# Nanobody recognition of a heavy-metal-associated domain

The target is a heavy-metal-associated domain-containing protein from Bacteroidota, or possibly one domain of it.

Target sequence: MVKVFKTDVAYTEKAKHIVHHLLQKYPYLCINFDLEDEDKIMRIEGTFFKAADIIHCLKEQGHCCVDLPIDLE

Starting nanobody (VHH): EVQLVESGGGLVKPGGSLRLSCAASGFTLSDNYNFWFRQAPGKEREFVSAILTSGRTYYADSVKGRFTISRDNAKNSLYLQMNSLRAEDTAVYYCVTLMVEGGEGIDYWGQGTLVTVSS

Predicted starting complex, target first:
């Protein structure tokens, strides 16, 4: 399952912190940010996660996260 | 008022082509996230393609290489070029726009246009 999110994460160090935080909760995910993209795209690949939980995690880190209804596999 | 109006659906033989159009009014397509979705009889709606505000595109694996999404900003219109059509592409196709305000998304759907692929 691959999900794509729009975020407002602007800086590499914050993105690394968010990836580290998410992997402590979901150690089996592959998480990548494209900070060169205007939409600060976060791509998550894996199983056994819900978009709502990801959005909640980013909100706890002080960032907006919008589930784009893009279903890749 | 926000409106999305699809057109271009019809009956086509396998291996044929169709071009779907979506005319938007009441807002600017290129400021928002635009999608094509489809729904086959008795099935759930499924993602087909997306074009983001940046122009970045995405395709479902089932249509990649056969379908092309595009946007004409001067006409405020979204397109789906559908080539090498197969029977499994038979569905109602929907133009969809996601508007994001303050970290929340609101989606708007057209009424759909029917594509039938049959010999």
């Amino acid at each position: 399952m691959v999900k794509v999110f729009k975020t407002d994460v602007a800086y590499t160090e914050k993105a690394k912190h968010i990836v580290h935080h998410l992997l402590q909760k979901y150690p089996y995910l592959c998480i990548n940010f494209d900070l060169e993209d205007e939409d600060k795209i976060m791509r998550i690949e894996g199983t056994f996660f819900k978009a709502a939980d990801i959005i909640h995690c980013l909100k706890e880190q002080g960032h907006c996260c919008v589930d784009l209804p893009i279903d890749l596999e | 008022e926000v409106q999305l109006v699809e057109s271009g659906g019809g009956l086509v033989k396998p291996g044929g082509s169709l071009r779907l159009s979506c005319a938007a009014s009441g807002f600017t397509l290129s400021d928002n996230y635009n999608f094509w979705f489809r729904q086959a009889p008795g099935k759930e709606r499924e993602f087909v393609s997306a074009i983001l505000t940046s122009g970045r595109t995405y395709y479902a694996d089932s249509v990649k290489g056969r379908f092309t999404i595009s946007r004409d900003n001067a006409k405020n219109s979204l397109y789906l070029q559908m080539n090498s059509l197969r029977a499994e592409d038979t569905a109602v196709y929907y133009c969809v726009t996601l508007m994001v305000e303050g970290g929340e998304g609101i989606d708007y759907w057209g009424q759909g246009t029917l594509v039938t692929v049959s010999s």

The site combines the target's strand residues V4, K6 and V66, an acidic loop at D37, E38 and D39, and a nonpolar stretch at L68, P69 and I70. Numbering is sequential along each chain and follows no antibody scheme. All structures and effects on binding described here come from computation, not experiment. Each design is compared with its parent sequence, the best-ranked nanobody up to that point.

## S54G and G105P

When introduced into this binder, S54G and G105P have little effect on predicted binding. Position 54, in CDR2, stays at the fringe of the acidic loop. P105, in CDR3, gains a contact with target V66, while binder Y33 loses one with target K6. Neither mutation is kept.

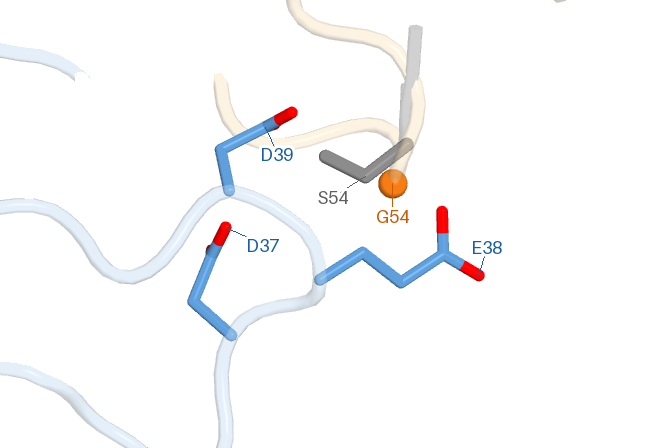
S54G beside target D37, E38 and D39, with the old side chain gray, the new residue orange and the target blue. Only one of the repeated predictions is pictured each time, with dashes for its possible hydrogen bonds; some don't hold up in repeat predictions, and the text doesn't count them.

## Y33Q and Y58V

Compared with the parent sequence, Y33Q with Y58V is predicted to reduce affinity sharply. In the parent, Y33 of CDR1 lies against target K6, D39 and L68, and Y58 of CDR2 covers target V4 and I70. The variant cannot be placed reliably, and losing either ring could be responsible.

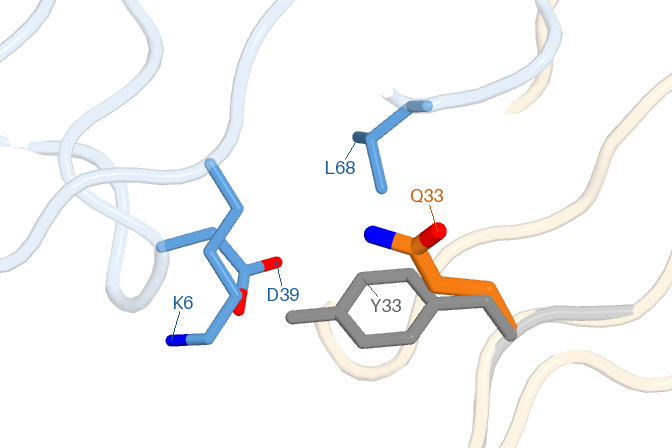
Y33Q laid onto the parent's pose, with target K6, D39 and L68.

## Y33W

Predicted binding after Y33W is about the same, and the parent stands. Tryptophan preserves tyrosine's packing and its hydrogen bond to target D39, suggesting room for a larger ring. Elsewhere, binder E104 gains a salt bridge to target K59, while binder F35 and A50 lose contact with target I70.

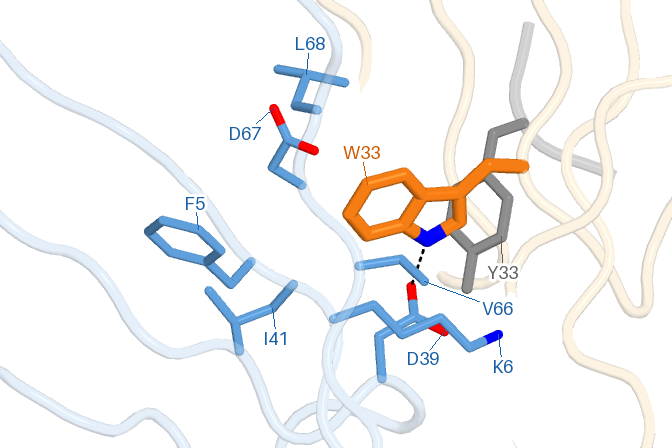
Y33W among target residues including K6, D39 and L68.

## S54K

In this binder, S54K leaves predicted binding essentially unchanged. Serine only grazes the acidic loop, whereas lysine forms a salt bridge with target E38. The cost of desolvating and ordering the lysine may cancel the attraction. Serine stays.

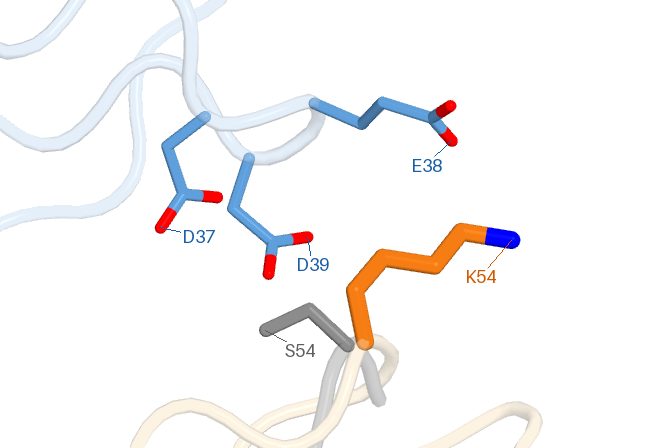
S54K beside target D37, E38 and D39.

## A50L

Relative to the parent sequence, A50L is predicted to weaken affinity greatly. The methyl group of this CDR2 alanine rests against target I70. Leucine yields no dependable model of the complex, perhaps because the space is too tight for it.

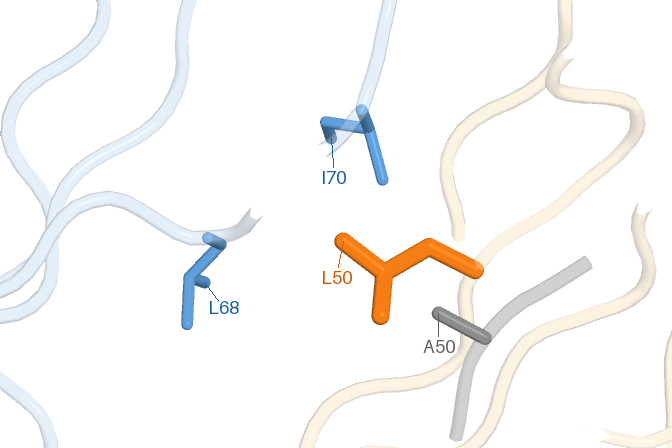
A50L beside target L68 and I70.

## Y33K

Computed binding after Y33K is much poorer, with no well-defined bound arrangement. Lysine could in principle pair with target D39, but it gives up the ring that meets target L68 and would probably bring positive charge near target K6.

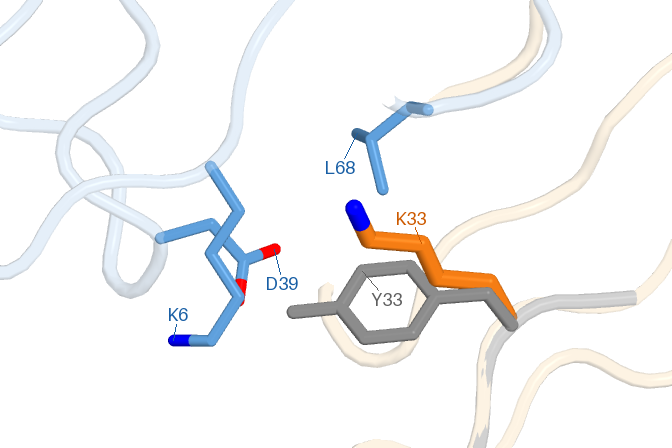
Y33K laid onto the parent's pose, with target K6, D39 and L68.

## Y33F

When introduced into this binder, Y33F improves predicted binding. The ring still meets target K6, D39 and L68 but loses its hydrogen bond to D39, while binder S54 gains one to target D37. Aromatic packing thus appears to matter more here than the hydroxyl. F33 enters the parent sequence.

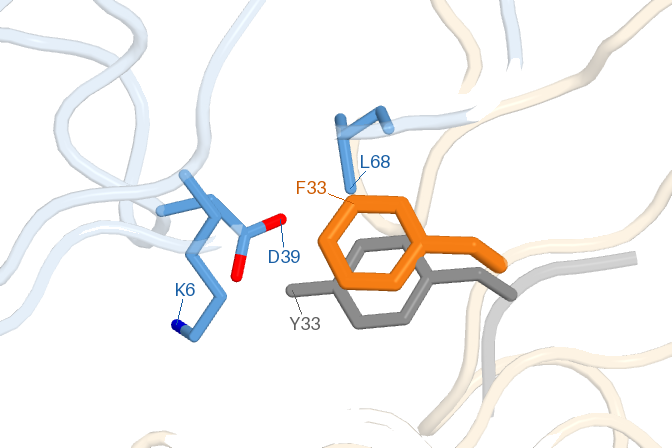
Y33F beside target K6, D39 and L68.

## T53A and I106T

T53A with I106T is predicted to reduce affinity far below the parent's. In CDR2, T53 hydrogen-bonds to target E38 and D39, which alanine scarcely reaches. Position 106, in CDR3, makes no lasting target contact in either form. The lost bonds are a plausible cause, although an indirect effect of I106T remains possible.

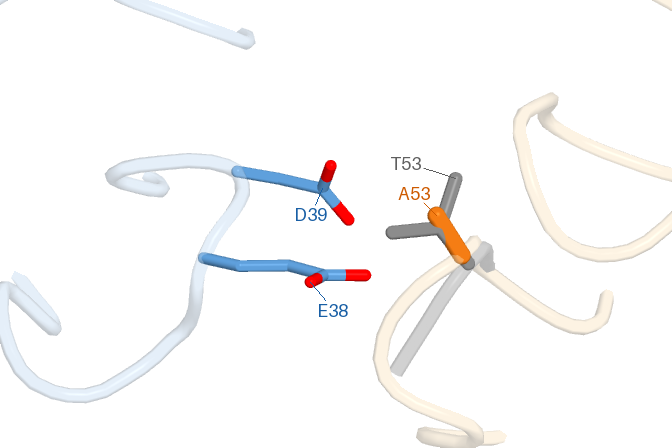
T53A beside target E38 and D39.

## T53K and D107E

Modelled binding after T53K and D107E is improved. K53 trades threonine's hydrogen bonds for packing and a salt bridge with target D39, despite the like charge of target K6 nearby. In CDR3, E107 brushes target P69, where aspartate had no stable contact. Their contributions cannot be separated, and both are carried forward.

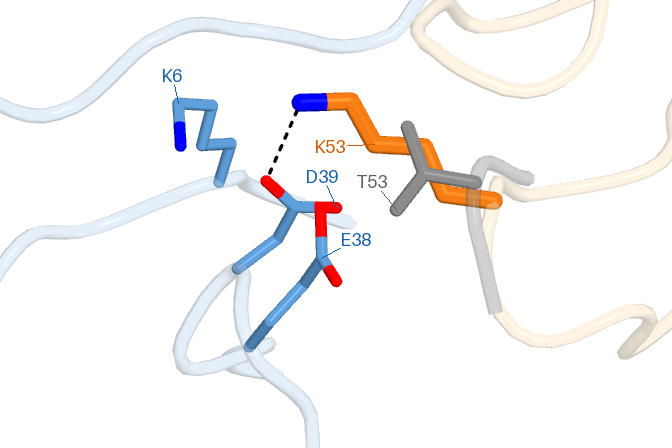
T53K beside target K6, E38 and D39.

## A50Y

Placed in this binder, A50Y severely impairs predicted binding. Alanine's close fit to target I70 gives way to an uncertain complex. As with leucine, crowding is the likely reason.

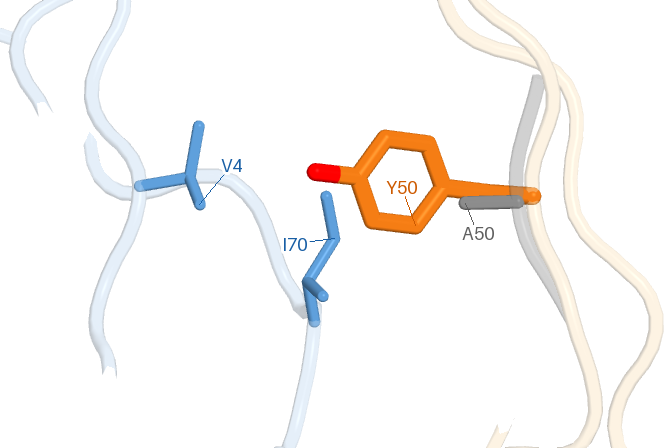
A50Y laid onto the parent's pose, with target V4 and I70.

## Y58R and V100F

Against the parent sequence, Y58R with V100F is expected to lower affinity steeply. The parent's Y58 covers target V4, I70 and L72, and its CDR3 residue V100 meets target K6 and V66. Charge on a nonpolar patch or excess bulk could each interfere, but the variant's placement is too uncertain to tell.

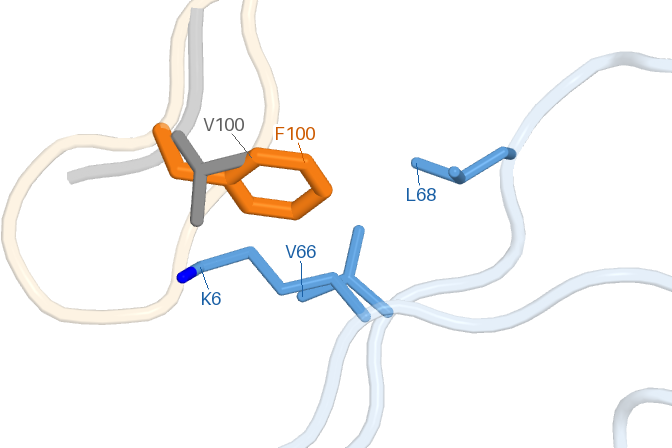
V100F laid onto the parent's pose, with target K6, V66 and L68.

## K53A and E101D

Predicted binding after K53A and E101D is greatly reduced. Alanine forfeits the salt bridge to target D39, and a new one between binder R56 and target D37 apparently fails to compensate. Position 101, in CDR3, has no persistent target contact before or after, which points to K53A without isolating it.

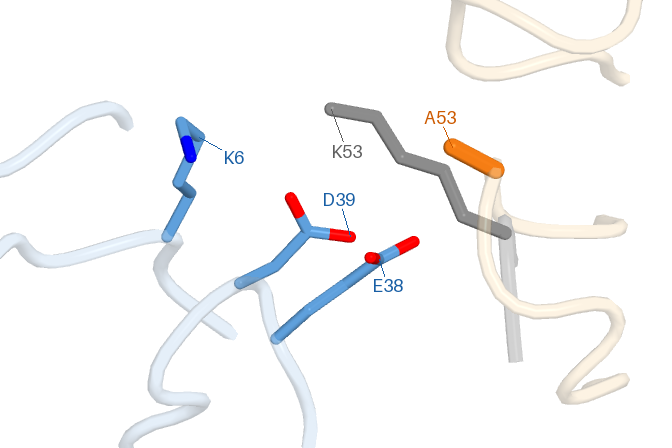
K53A beside target K6, E38 and D39.

## K53F

When introduced alone, K53F impairs predicted binding. Phenylalanine lies against target E38 and D39 but cannot pair with their charges. Neighboring contacts also rearrange, with binder F33 losing target D39 and binder V100 losing target K6. Packing seems a poor substitute for the salt bridge.

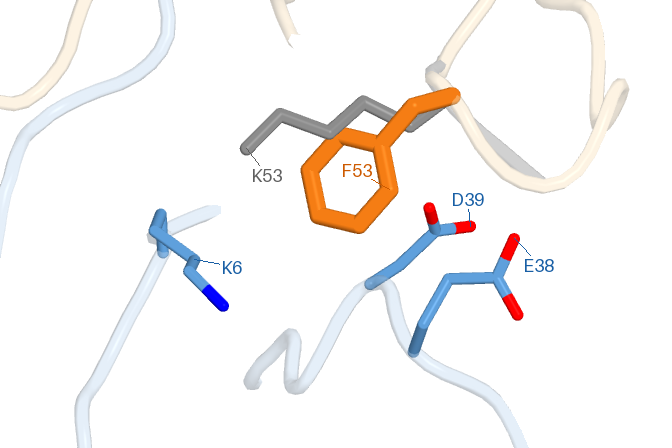
K53F beside target K6, E38 and D39.

## K53R

K53R, compared with the parent sequence, is predicted to enhance affinity. Lysine pairs only with target D39, whereas arginine bridges both E38 and D39. Its broad guanidinium group probably suits the adjacent carboxylates, even with target K6 still close. R53 joins the parent sequence.

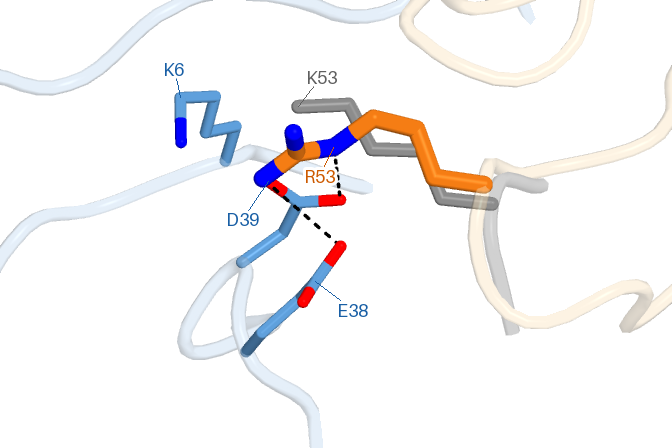
K53R beside target K6, E38 and D39.

## Y58R and G103K

Computed binding after Y58R and G103K is far weaker, and the complex is poorly defined. Arginine displaces the ring covering target V4, I70 and L72, while lysine replaces a CDR3 glycine that skims target C64, C65 and V66. Y58R has now fared badly with different partners, which implicates it without proof.

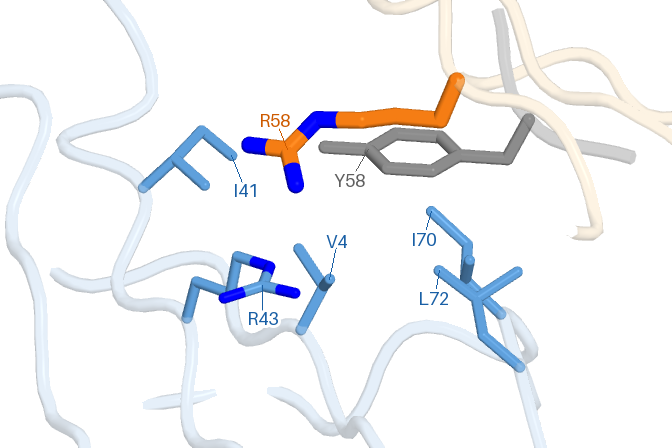
Y58R among target residues including V4, R43, I70 and L72.

## Y59F and L98H

Together in this binder, Y59F and L98H strongly impair predicted binding. Position 59, in CDR2, keeps its glancing contact with target L72. In CDR3, L98 meets target L68, whereas histidine meets P69 instead. Losing the leucine pairing seems the likelier cause, though neither mutation is tested alone.

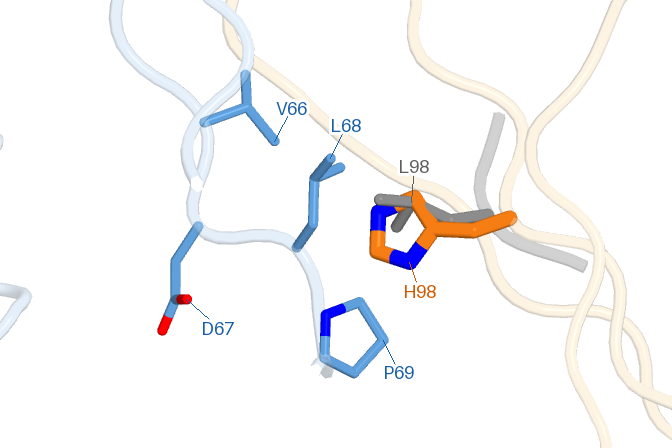
L98H beside target V66, D67, L68 and P69.

## F35A and Y58L

F35A with Y58L is predicted to leave affinity far below the parent's. The parent's F35, in CDR1, covers target P69 and I70, and its Y58 also reaches I70. The variant has no trustworthy bound structure, but the smaller side chains presumably leave this nonpolar surface poorly covered.

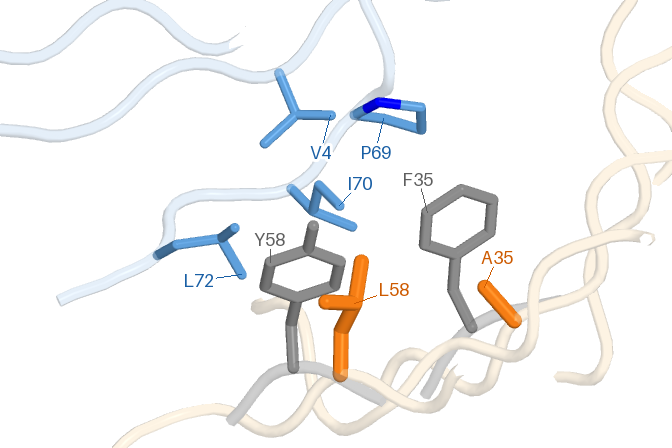
Y58L and F35A beside target V4, P69, I70 and L72.

## L52W and S54H

Modelled binding after L52W and S54H drops sharply. In the parent's CDR2, L52 contacts target I41 and S54 hydrogen-bonds to target D37. Bulky rings may crowd this region, although the variant's orientation is too doubtful to show how.

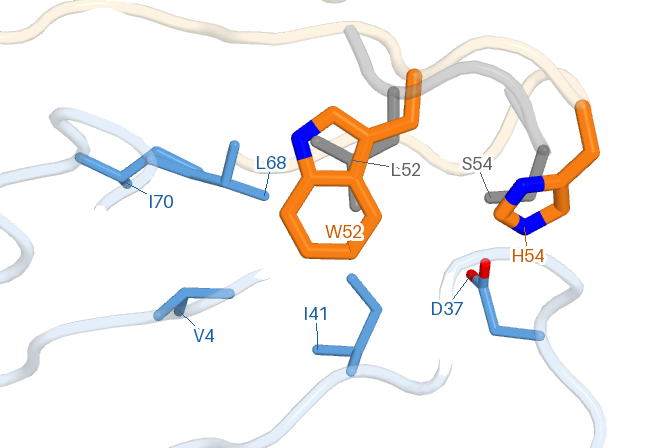
L52W and S54H among target residues including D37, I41 and L68.

## A50F

When introduced into this binder, A50F greatly impairs predicted binding. Phenylalanine reaches target L68 as well as I70, but the binder's framework residue F37 loses target P69, and its L98 loses target L68. The ring may wedge the surfaces apart, consistent with the results for leucine and tyrosine.

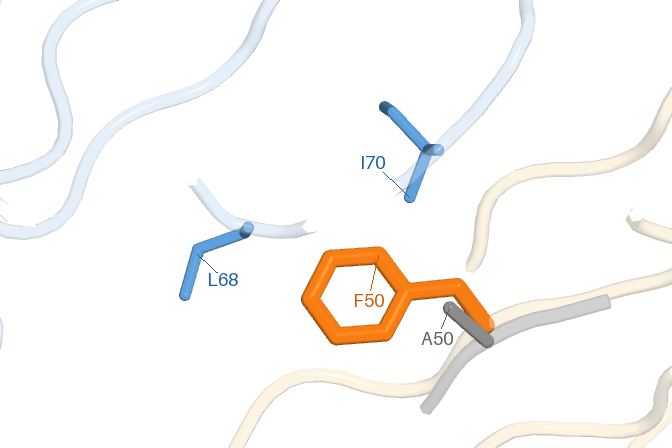
A50F beside target L68 and I70.

## What the target asks of a binder

The best design carries Y33F, T53R (by way of lysine) and D107E. It is predicted to bind far better than the starting nanobody, and its interface is modelled with confidence.

Final sequence: EVQLVESGGGLVKPGGSLRLSCAASGFTLSDNFNFWFRQAPGKEREFVSAILRSGRTYYADSVKGRFTISRDNAKNSLYLQMNSLRAEDTAVYYCVTLMVEGGEGIEYWGQGTLVTVSS

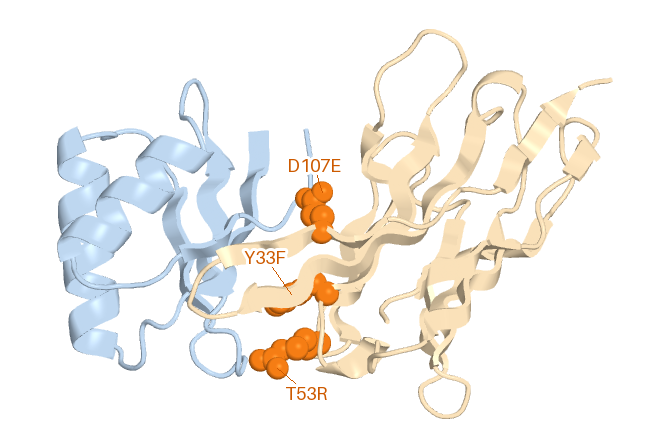
The final complex, with the target pale blue, the binder pale orange and side chains that differ from the start as orange spheres.

The predictions favor a closely fitted nonpolar face over target L68, P69 and I70, supplied by binder F35, F37, F47, Y58 and L98, with L52 and V100 meeting the nearby strands. Support for these residues comes from modelled contacts and, for some, paired mutations. The evidence is more direct at binder position 50, where alanine outranks every larger residue tried, and at position 33, which favors an aromatic ring, phenylalanine most of all.

At the target's acidic loop, the predictions favor positive charge at binder position 53, especially an arginine that engages target E38 and D39. Lysine at position 54 brings no clear gain, and the separate value of E107 is unknown. The changes to avoid are bulk at 50, lysine at 33, a nonpolar residue at 53 and, probably, loss of the aromatic ring at 58.